# Mutating a nanobody against a Peribacillus DUF1659 protein

The target is a DUF1659 domain-containing protein from Peribacillus.

Target sequence: MANQTLITSSLQYSVQAGLNDKNEPIFKKKTLPNVKPAATPDQLQQTAQALAGLGKFPLADVTREDVQSINA

Starting nanobody, numbered sequentially along the chain: QVQLQESGGGLVEAGGSLRLSCLGSGLNDRTGARGWFRQAPGKEREFVASIIWAFDDINYADSVKGRFTISRDNAKNTVYLQMSSLKPEDTAVYYCAGLDRNLRAVWGQGTQVTVSS

In silico complex, binder last:
């Protein structure tokens, strides 16, 4: 009987660092490792907003990356 | 309890240097972030520099690049802003900001920097 085990969880967010020569947005990605498995979407969004708010550029995207083991 | 205390402000001649200090306690050590902001009379508070040491992220406002350096002393829970080649337009109250354990912004009381011509 197979099961699933969380290995790692990371919060990723991007900030918009202006426009390039073609007037297209430049995004810079930031990764905060080892987020709590029980973190809610609201908590993850708040974390990204807080970190971006202390920085130079406005927050753009927020994502969560999980790596899980699928065990037999 | 989170506490931020700025120091090192004062009156300095144009072209001079100052080092501001931001001593913090009770901050979110995991995300670890400090920012410097400034506000001149009649103007909006503006970003100056930031450091997020969880991923070695340092940024400066364009107006201070090459003149200001942000750094951190982990052993003393202190972030510094080394200001060089100061100009009268750098005159402002400088605020340190950080994050508490609930990821809310915490601000110091500010330190006045006055650059005379």
């Amino acid at each position: 009987m197979a099961n699933q085990t969380l290995i790692t969880s990371s919060l990723q967010y991007s900030v918009q660092a202006g426009l390039n020569d073609k007037n297209e947005p430049i995004f810079k990605k930031k990764t905060l490792p080892n987020v709590k498995p029980a973190a809610t979407p609201d908590q993850l969004q708040q974390t990204a907003q807080a970190l971006a708010g202390l920085g130079k550029f406005p927050l753009a995207d927020v994502t969560r990356e999980d790596v899980q083991s699928i065990n037999a | 309890q989170v506490q931020l205390q700025e120091s090192g402000g004062g009156l300095v001649e144009a072209g001079g240097s100052l080092r501001l200090s931001c001593l913090g306690s009770g901050l979110n050590d995991r995300t670890g972030a400090r920012g410097w902001f400034r506000q001149a009379p009649g103007k909006e508070r503006e970003f100056v520099a930031s450091i997020i040491w969880a991923f070695d992220d340092i940024n400066y406002a364009d107006s201070v690049k090459g003149r200001f350096t942000i750094s951190r002393d982990n052993a003393k829970n202190t972030v510094y802003l080394q200001m060089s080649s100061l100009k009268p337009e750098d005159t402002a109250v400088y605020y340190c900001a950080g994050l508490d354990r609930n990821l809310r912004a915490v601000w110091g009381q500010g330190t006045q920097v006055t650059v005379s011509s």

Every structure and outcome here is a computed view of the interface, with nothing measured in a lab.

## CDR1 and the target's L51 and L54

The first trial, A33I with G35V, is predicted to bind worse than the start, which remains the running best. Binder A33 only grazes target L51 and L54, and binder G35 just reaches that same L54. With both enlarged, the nanobody has no reliable placement, perhaps because there is too little room for branched side chains.

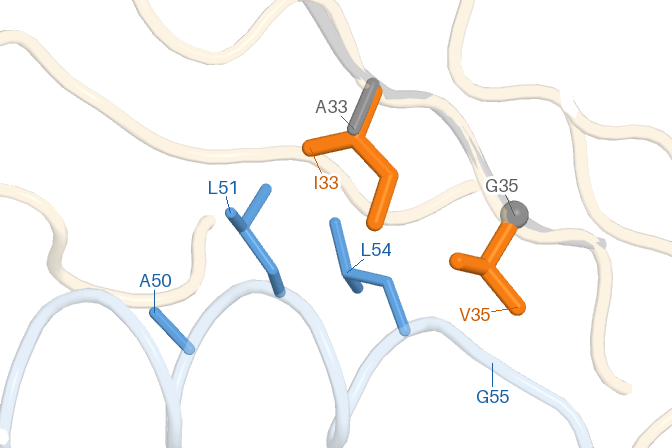
A33I and G35V overlaid on the earlier pose, with old side chains gray, new ones orange, and target A50, L51, L54 and G55 blue. Throughout, dashed lines are the polar contacts of just the one model drawn; only those that persist from model to model count as bonds in the text.

## CDR2 and CDR3 across the target's strands and helix

When F55H and L99K are introduced, predicted binding is weakened. Binder F55 lies against target strand residues Y13, K30, T31 and L32, while binder L99 covers the target's helical A50, L51 and L54. The variant has no dependable pose. Putting a charge on that greasy helix is a likely cost, though the more polar histidine may also contribute.

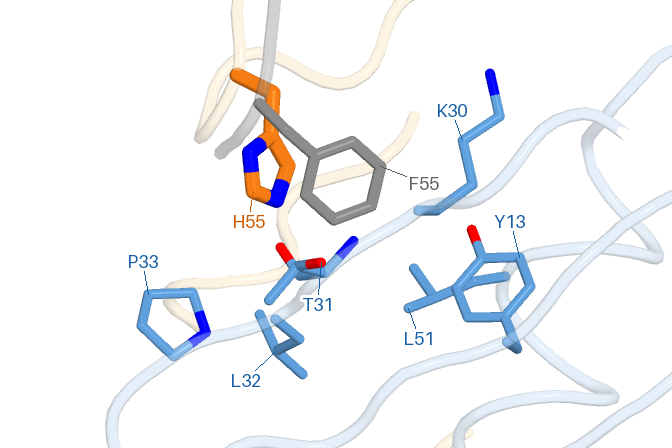
F55H overlaid on the earlier pose, near target Y13, K30, T31 and L32.

Grafting I52A and F55Y onto the running best loosens its modelled grip. Binder I52 lightly touches target Y13 and L51. Alanine shortens that side chain while tyrosine adds a hydroxyl beside the target's strands, and either could explain why no clear binding mode emerges.

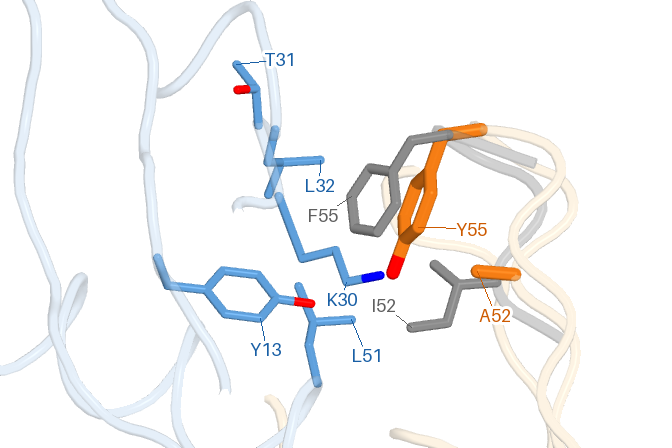
I52A and F55Y overlaid on the earlier pose, near target Y13, K30, L32 and L51.

The predicted outcome for G98A is a loss. Binder G98, in CDR3, just brushes target L54, yet one added methyl leaves the docking uncertain. The site may need glycine's small size or its backbone freedom.

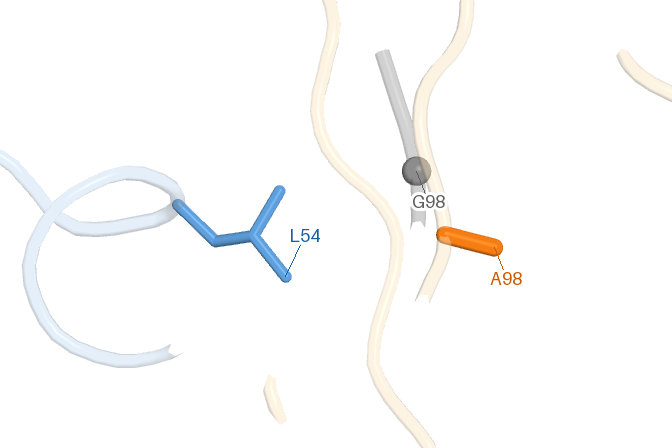
G98A beside target L54.

The F55M variant shows better predicted binding and becomes the running best. Methionine meets the same target residues as the ring did: Y13, K30, T31 and L32. Its flexible, nonpolar chain may fit them more comfortably here, but the contacts alone don't explain the gain.

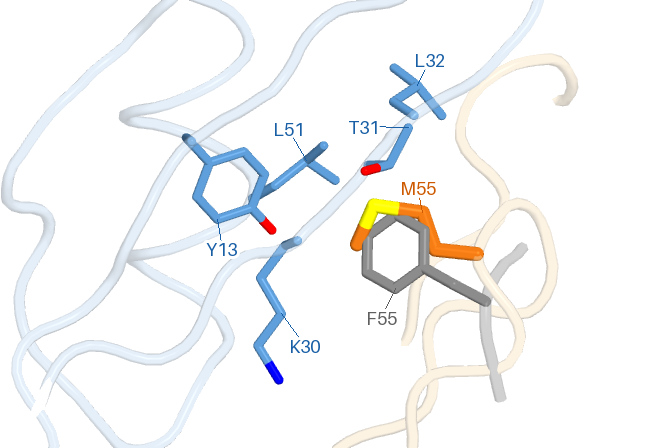
F55M with target Y13, K30, T31 and L32.

The G98L variant is expected to bind far worse than the running best. Replacing the glycine beside target L54 again leaves no convincing complex. A loss with alanine and a large loss with leucine suggest crowding.

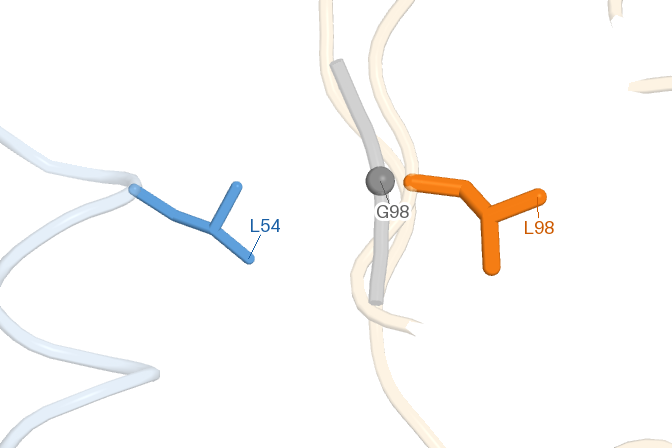
G98L beside target L54.

When D57E is introduced, computed binding is greatly weakened. Binder D57, in CDR2, rests against target K30 and forms a salt bridge with it. Glutamate keeps the charge but adds a methylene, and the pose becomes unreliable, so reach and geometry appear to matter here.

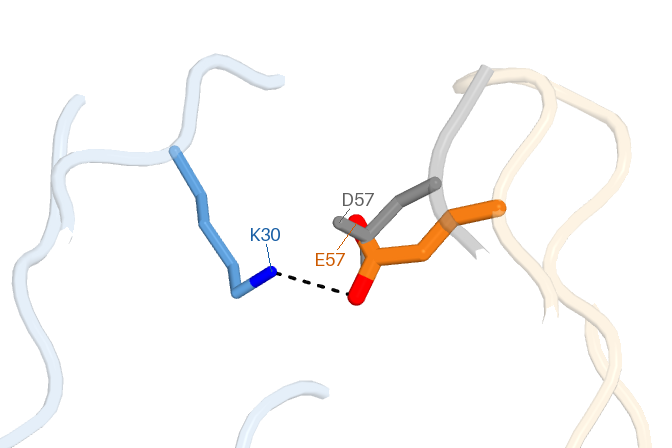
D57E beside target K30.

Grafting on I52Y and A105I improves the predicted grip, and both are carried forward. Binder I52 contacted target L51, whereas Y52 packs against target L51 and L54 and hydrogen bonds to the target backbone at L51 and G55. In CDR3, A105 had no steady contact, but I105 reaches target G53 and L54. Binder M55 loses touch with target K30. Fuller coverage of the helix end plausibly helps, though this trial cannot divide the credit.

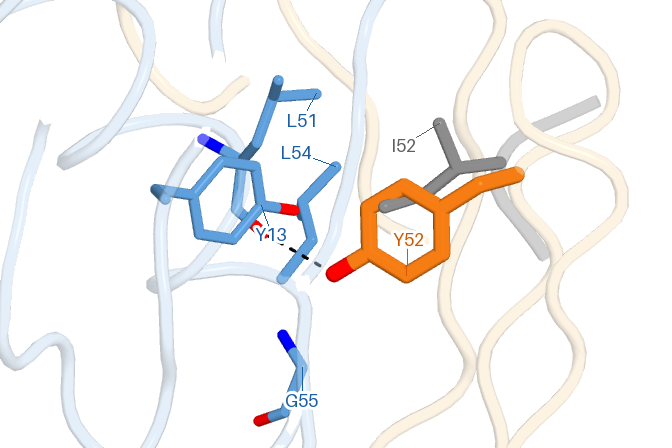
I52Y with target Y13, L51, L54 and G55.

## CDR3 around the target's T47 and A50

For L99F with L103N, the computed outcome is a large loss. Binder L99 sits on target A50 and L54, and binder L103 on target Q46, T47 and A50. The variant cannot be placed with confidence. The ring may be too bulky, or asparagine may give up useful nonpolar surface.

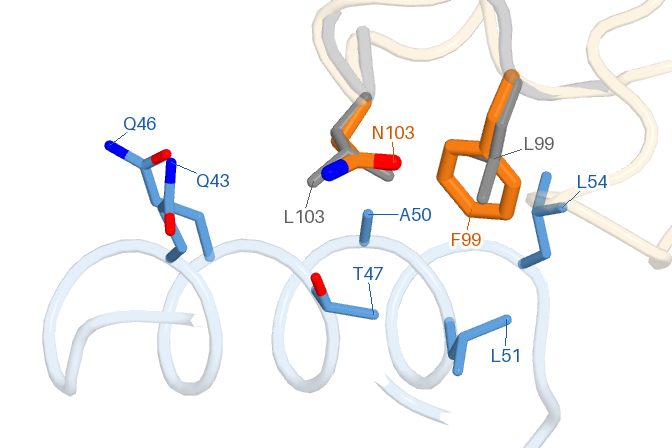
L99F and L103N overlaid on the earlier pose, near target Q46, T47, A50 and L54.

The variant with M55F and L103Y shows better modelled binding and takes over as the running best. Binder Y103 keeps the leucine's contact with target T47 and trades target Q46 and A50 for L32, so it spans helix and strand. The restored binder F55 touches target K30, where methionine touched Y13, T31 and L32.

Elsewhere, binder R30 gains a hydrogen bond to the target's P33 backbone, and binder Y52 and N59 settle against target G55 and K56, respectively. Binder D57 stops packing against target K30 but keeps the salt bridge. The tyrosine's longer reach is an attractive explanation, but neither mutation is tested alone in this background.

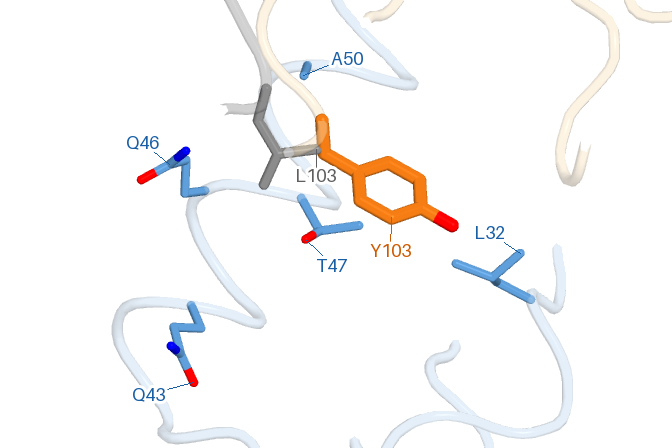
L103Y with target L32, Q46, T47 and A50.

The variant with D57A and Y103F is predicted to bind far worse. Alanine cannot form the salt bridge to target K30, and phenylalanine removes the hydroxyl from the ring lying on target L32 and T47. No trustworthy pose remains. The earlier D57E result makes the missing aspartate a suspect, without clearing Y103F.

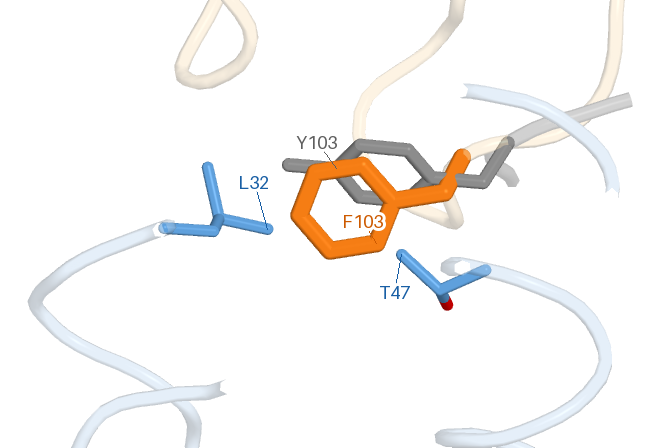
Y103F with target L32 and T47.

## CDR2 and its neighboring loops

When A54I and D56R are introduced, predicted binding is improved, and both stay. Neither original binder residue has a steady target contact. Afterward, I54 only skims target L32 and R56 still has no lasting partner, so the contacts explain little. A change in loop shape or overall charge is possible.

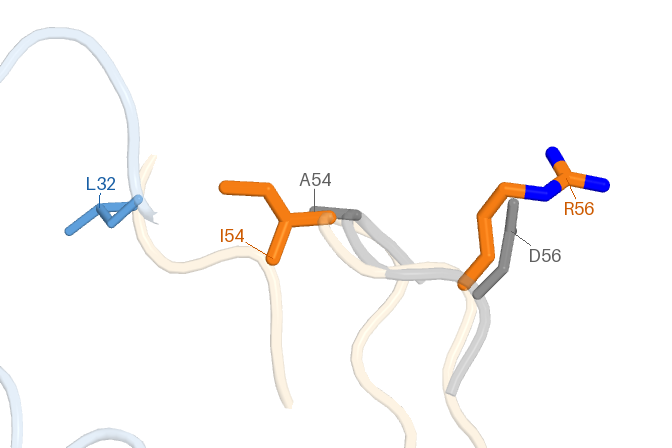
A54I and D56R with target L32.

Grafting Y52R and L99R onto the running best sharply loosens its expected grip. Binder Y52 and L99 both cover target L51 and L54, and with arginines there the nanobody finds no settled position. Burying charged groups against leucines is probably too costly.

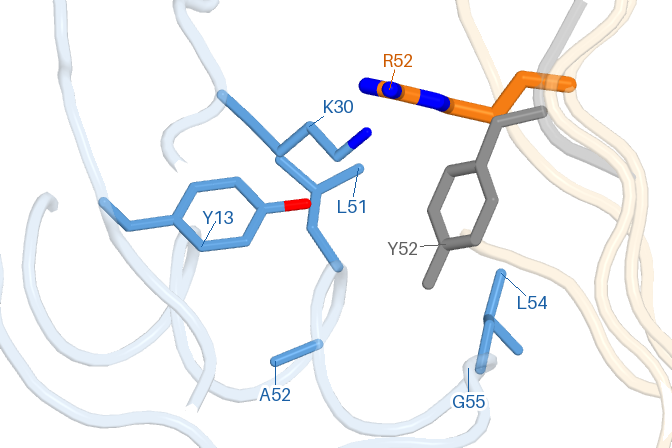
Y52R overlaid on the earlier pose, near target Y13, L51, L54 and G55.

The modelled outcome for A33F with F55W is a large loss. Binder A33 grazes target L54, while binder F55 now lies against target Y13, K30 and T31. Both mutations add bulk, so overfilling either site could account for the lack of a credible complex.

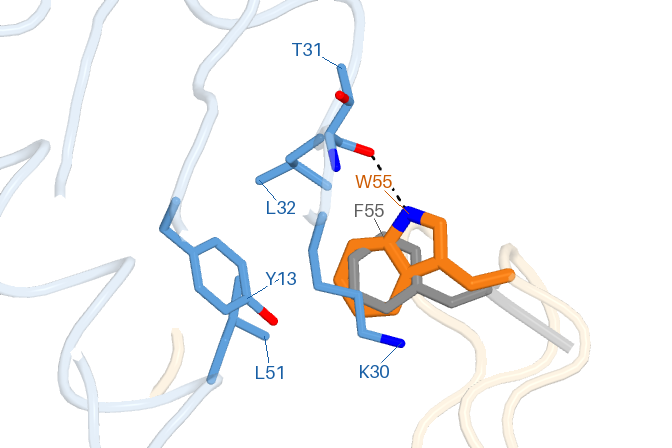
F55W with target Y13, K30, T31 and L32.

The Y52I variant shows essentially unchanged predicted binding, and the running best keeps tyrosine. The reversion gives up hydrogen bonds to the target backbone at L51 and G55, along with the surrounding packing, leaving only a faint touch on L51. Those bonds may do little more than repay the cost of displacing water. This hints that A105I mattered more in their shared trial, although the background has since changed.

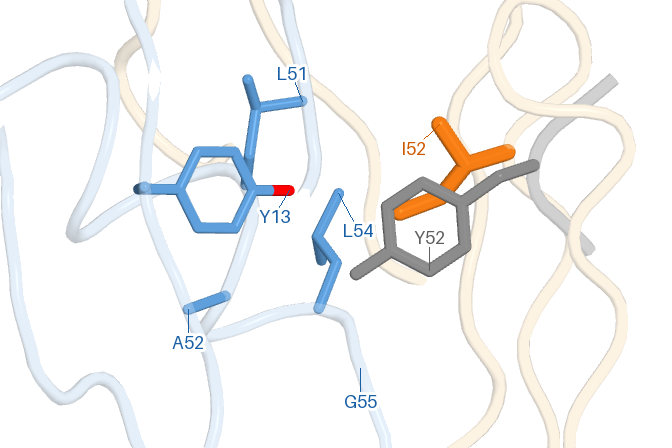
Y52I with target Y13, L51, L54 and G55.

## CDR3 at the end of the target's helix

The variant with D57G and L99M is computed to bind far worse, with no well-defined pose. Glycine removes the salt bridge to target K30 and may slacken CDR2, while methionine replaces the branched leucine on target A50, L51 and L54. The loss matches the other D57 replacements, so it says little about methionine itself.

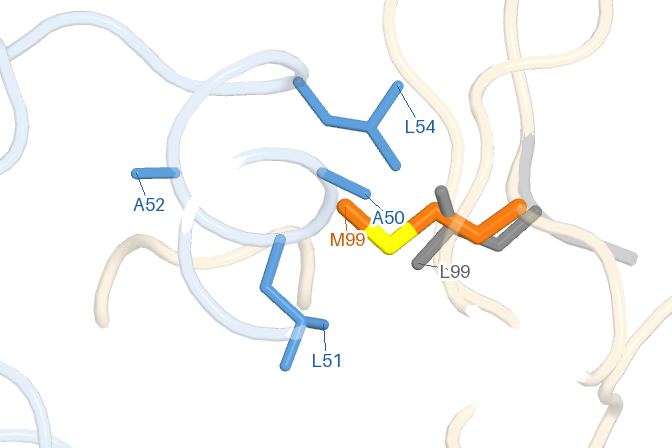
L99M overlaid on the earlier pose, near target A50, L51 and L54.

When L99I and I105L are introduced, predicted binding is left about the same, and neither is kept. Binder I99 still covers target A50, L51 and L54, while binder L105 holds target G53 and L54 but loses A50. Binder N102 gains a backbone hydrogen bond to target Q46, and binder Y103 leaves target L32. The helix seems to accept this exchange of equally sized aliphatic side chains.

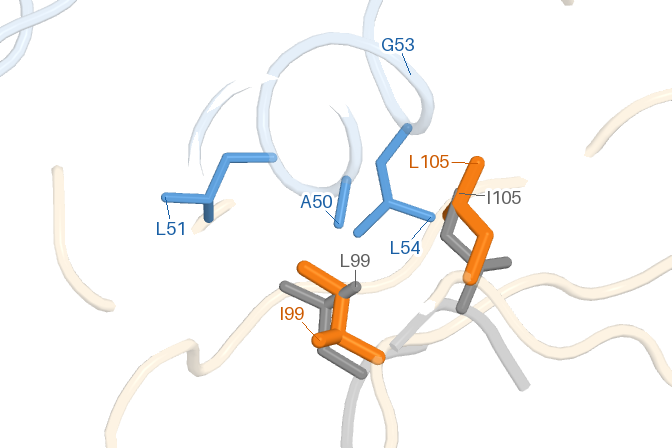
L99I and I105L with target A50, L51, G53 and L54.

## CDR1 and the start of CDR2

Grafting on R34I and W53E improves the computed grip, giving a new running best. Binder position 34 has only a glancing contact with target L54 before and after, and binder position 53 has no steady contact in either form. Direct contacts don't explain this gain, which might come from loop conformation or charge.

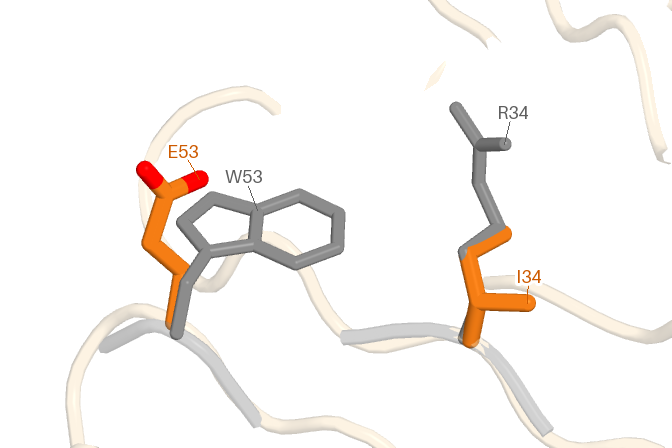
R34I and W53E, with no target residue close enough to draw.

The predicted outcome for Y52H is a wash, so tyrosine stays. Histidine keeps the hydrogen bond to the target's L51 backbone and the packing against L54, but loses the packing against L51 and all contact with G55. As with Y52I, the tyrosine's extra contacts look dispensable.

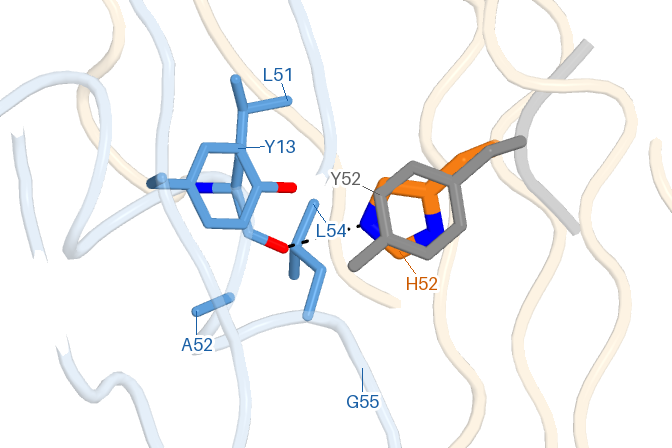
Y52H with target Y13, L51, L54 and G55.

## The whole interface

The overall best carries R34I, I52Y, W53E, A54I, D56R, L103Y and A105I. It is predicted to bind far better than the start, with a confidently modelled interface.

Final sequence: QVQLQESGGGLVEAGGSLRLSCLGSGLNDRTGAIGWFRQAPGKEREFVASIYEIFRDINYADSVKGRFTISRDNAKNTVYLQMSSLKPEDTAVYYCAGLDRNYRIVWGQGTQVTVSS

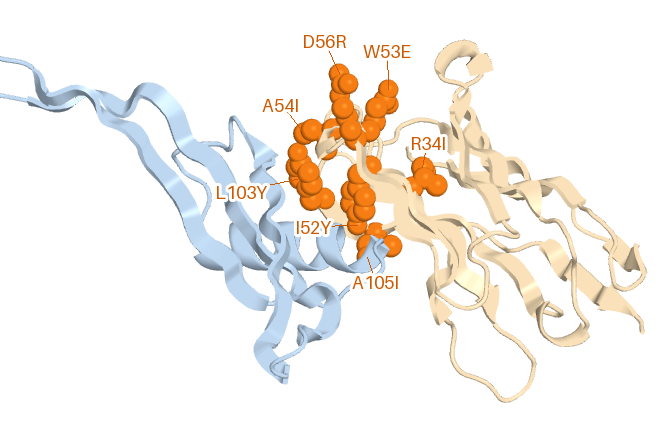
The final complex, with the target pale blue, the binder pale orange and side chains that differ from the start as orange spheres.

The predictions favor nonpolar cover over the target's A50, L51, G53 and L54. That means leucine-sized aliphatic side chains at binder positions 99 and 105, supported by binder T31 and F37. Binder position 52 accepts tyrosine, histidine or isoleucine about equally, and a tyrosine at 103 links target T47 to L32.

On the target's strands, the favored arrangement is binder D57 paired with target K30, plus phenylalanine or methionine at binder position 55. Binder framework residues F47, N59, Y60 and D62 engage target K56, though no trial tests them.

The predictions argue most directly against enlarging binder G98 or lengthening D57, even to glutamate. Paired mutations also suggest avoiding positive charges at binder positions 52 and 99, extra bulk at 33 and 35, and polar or oversized rings at 55.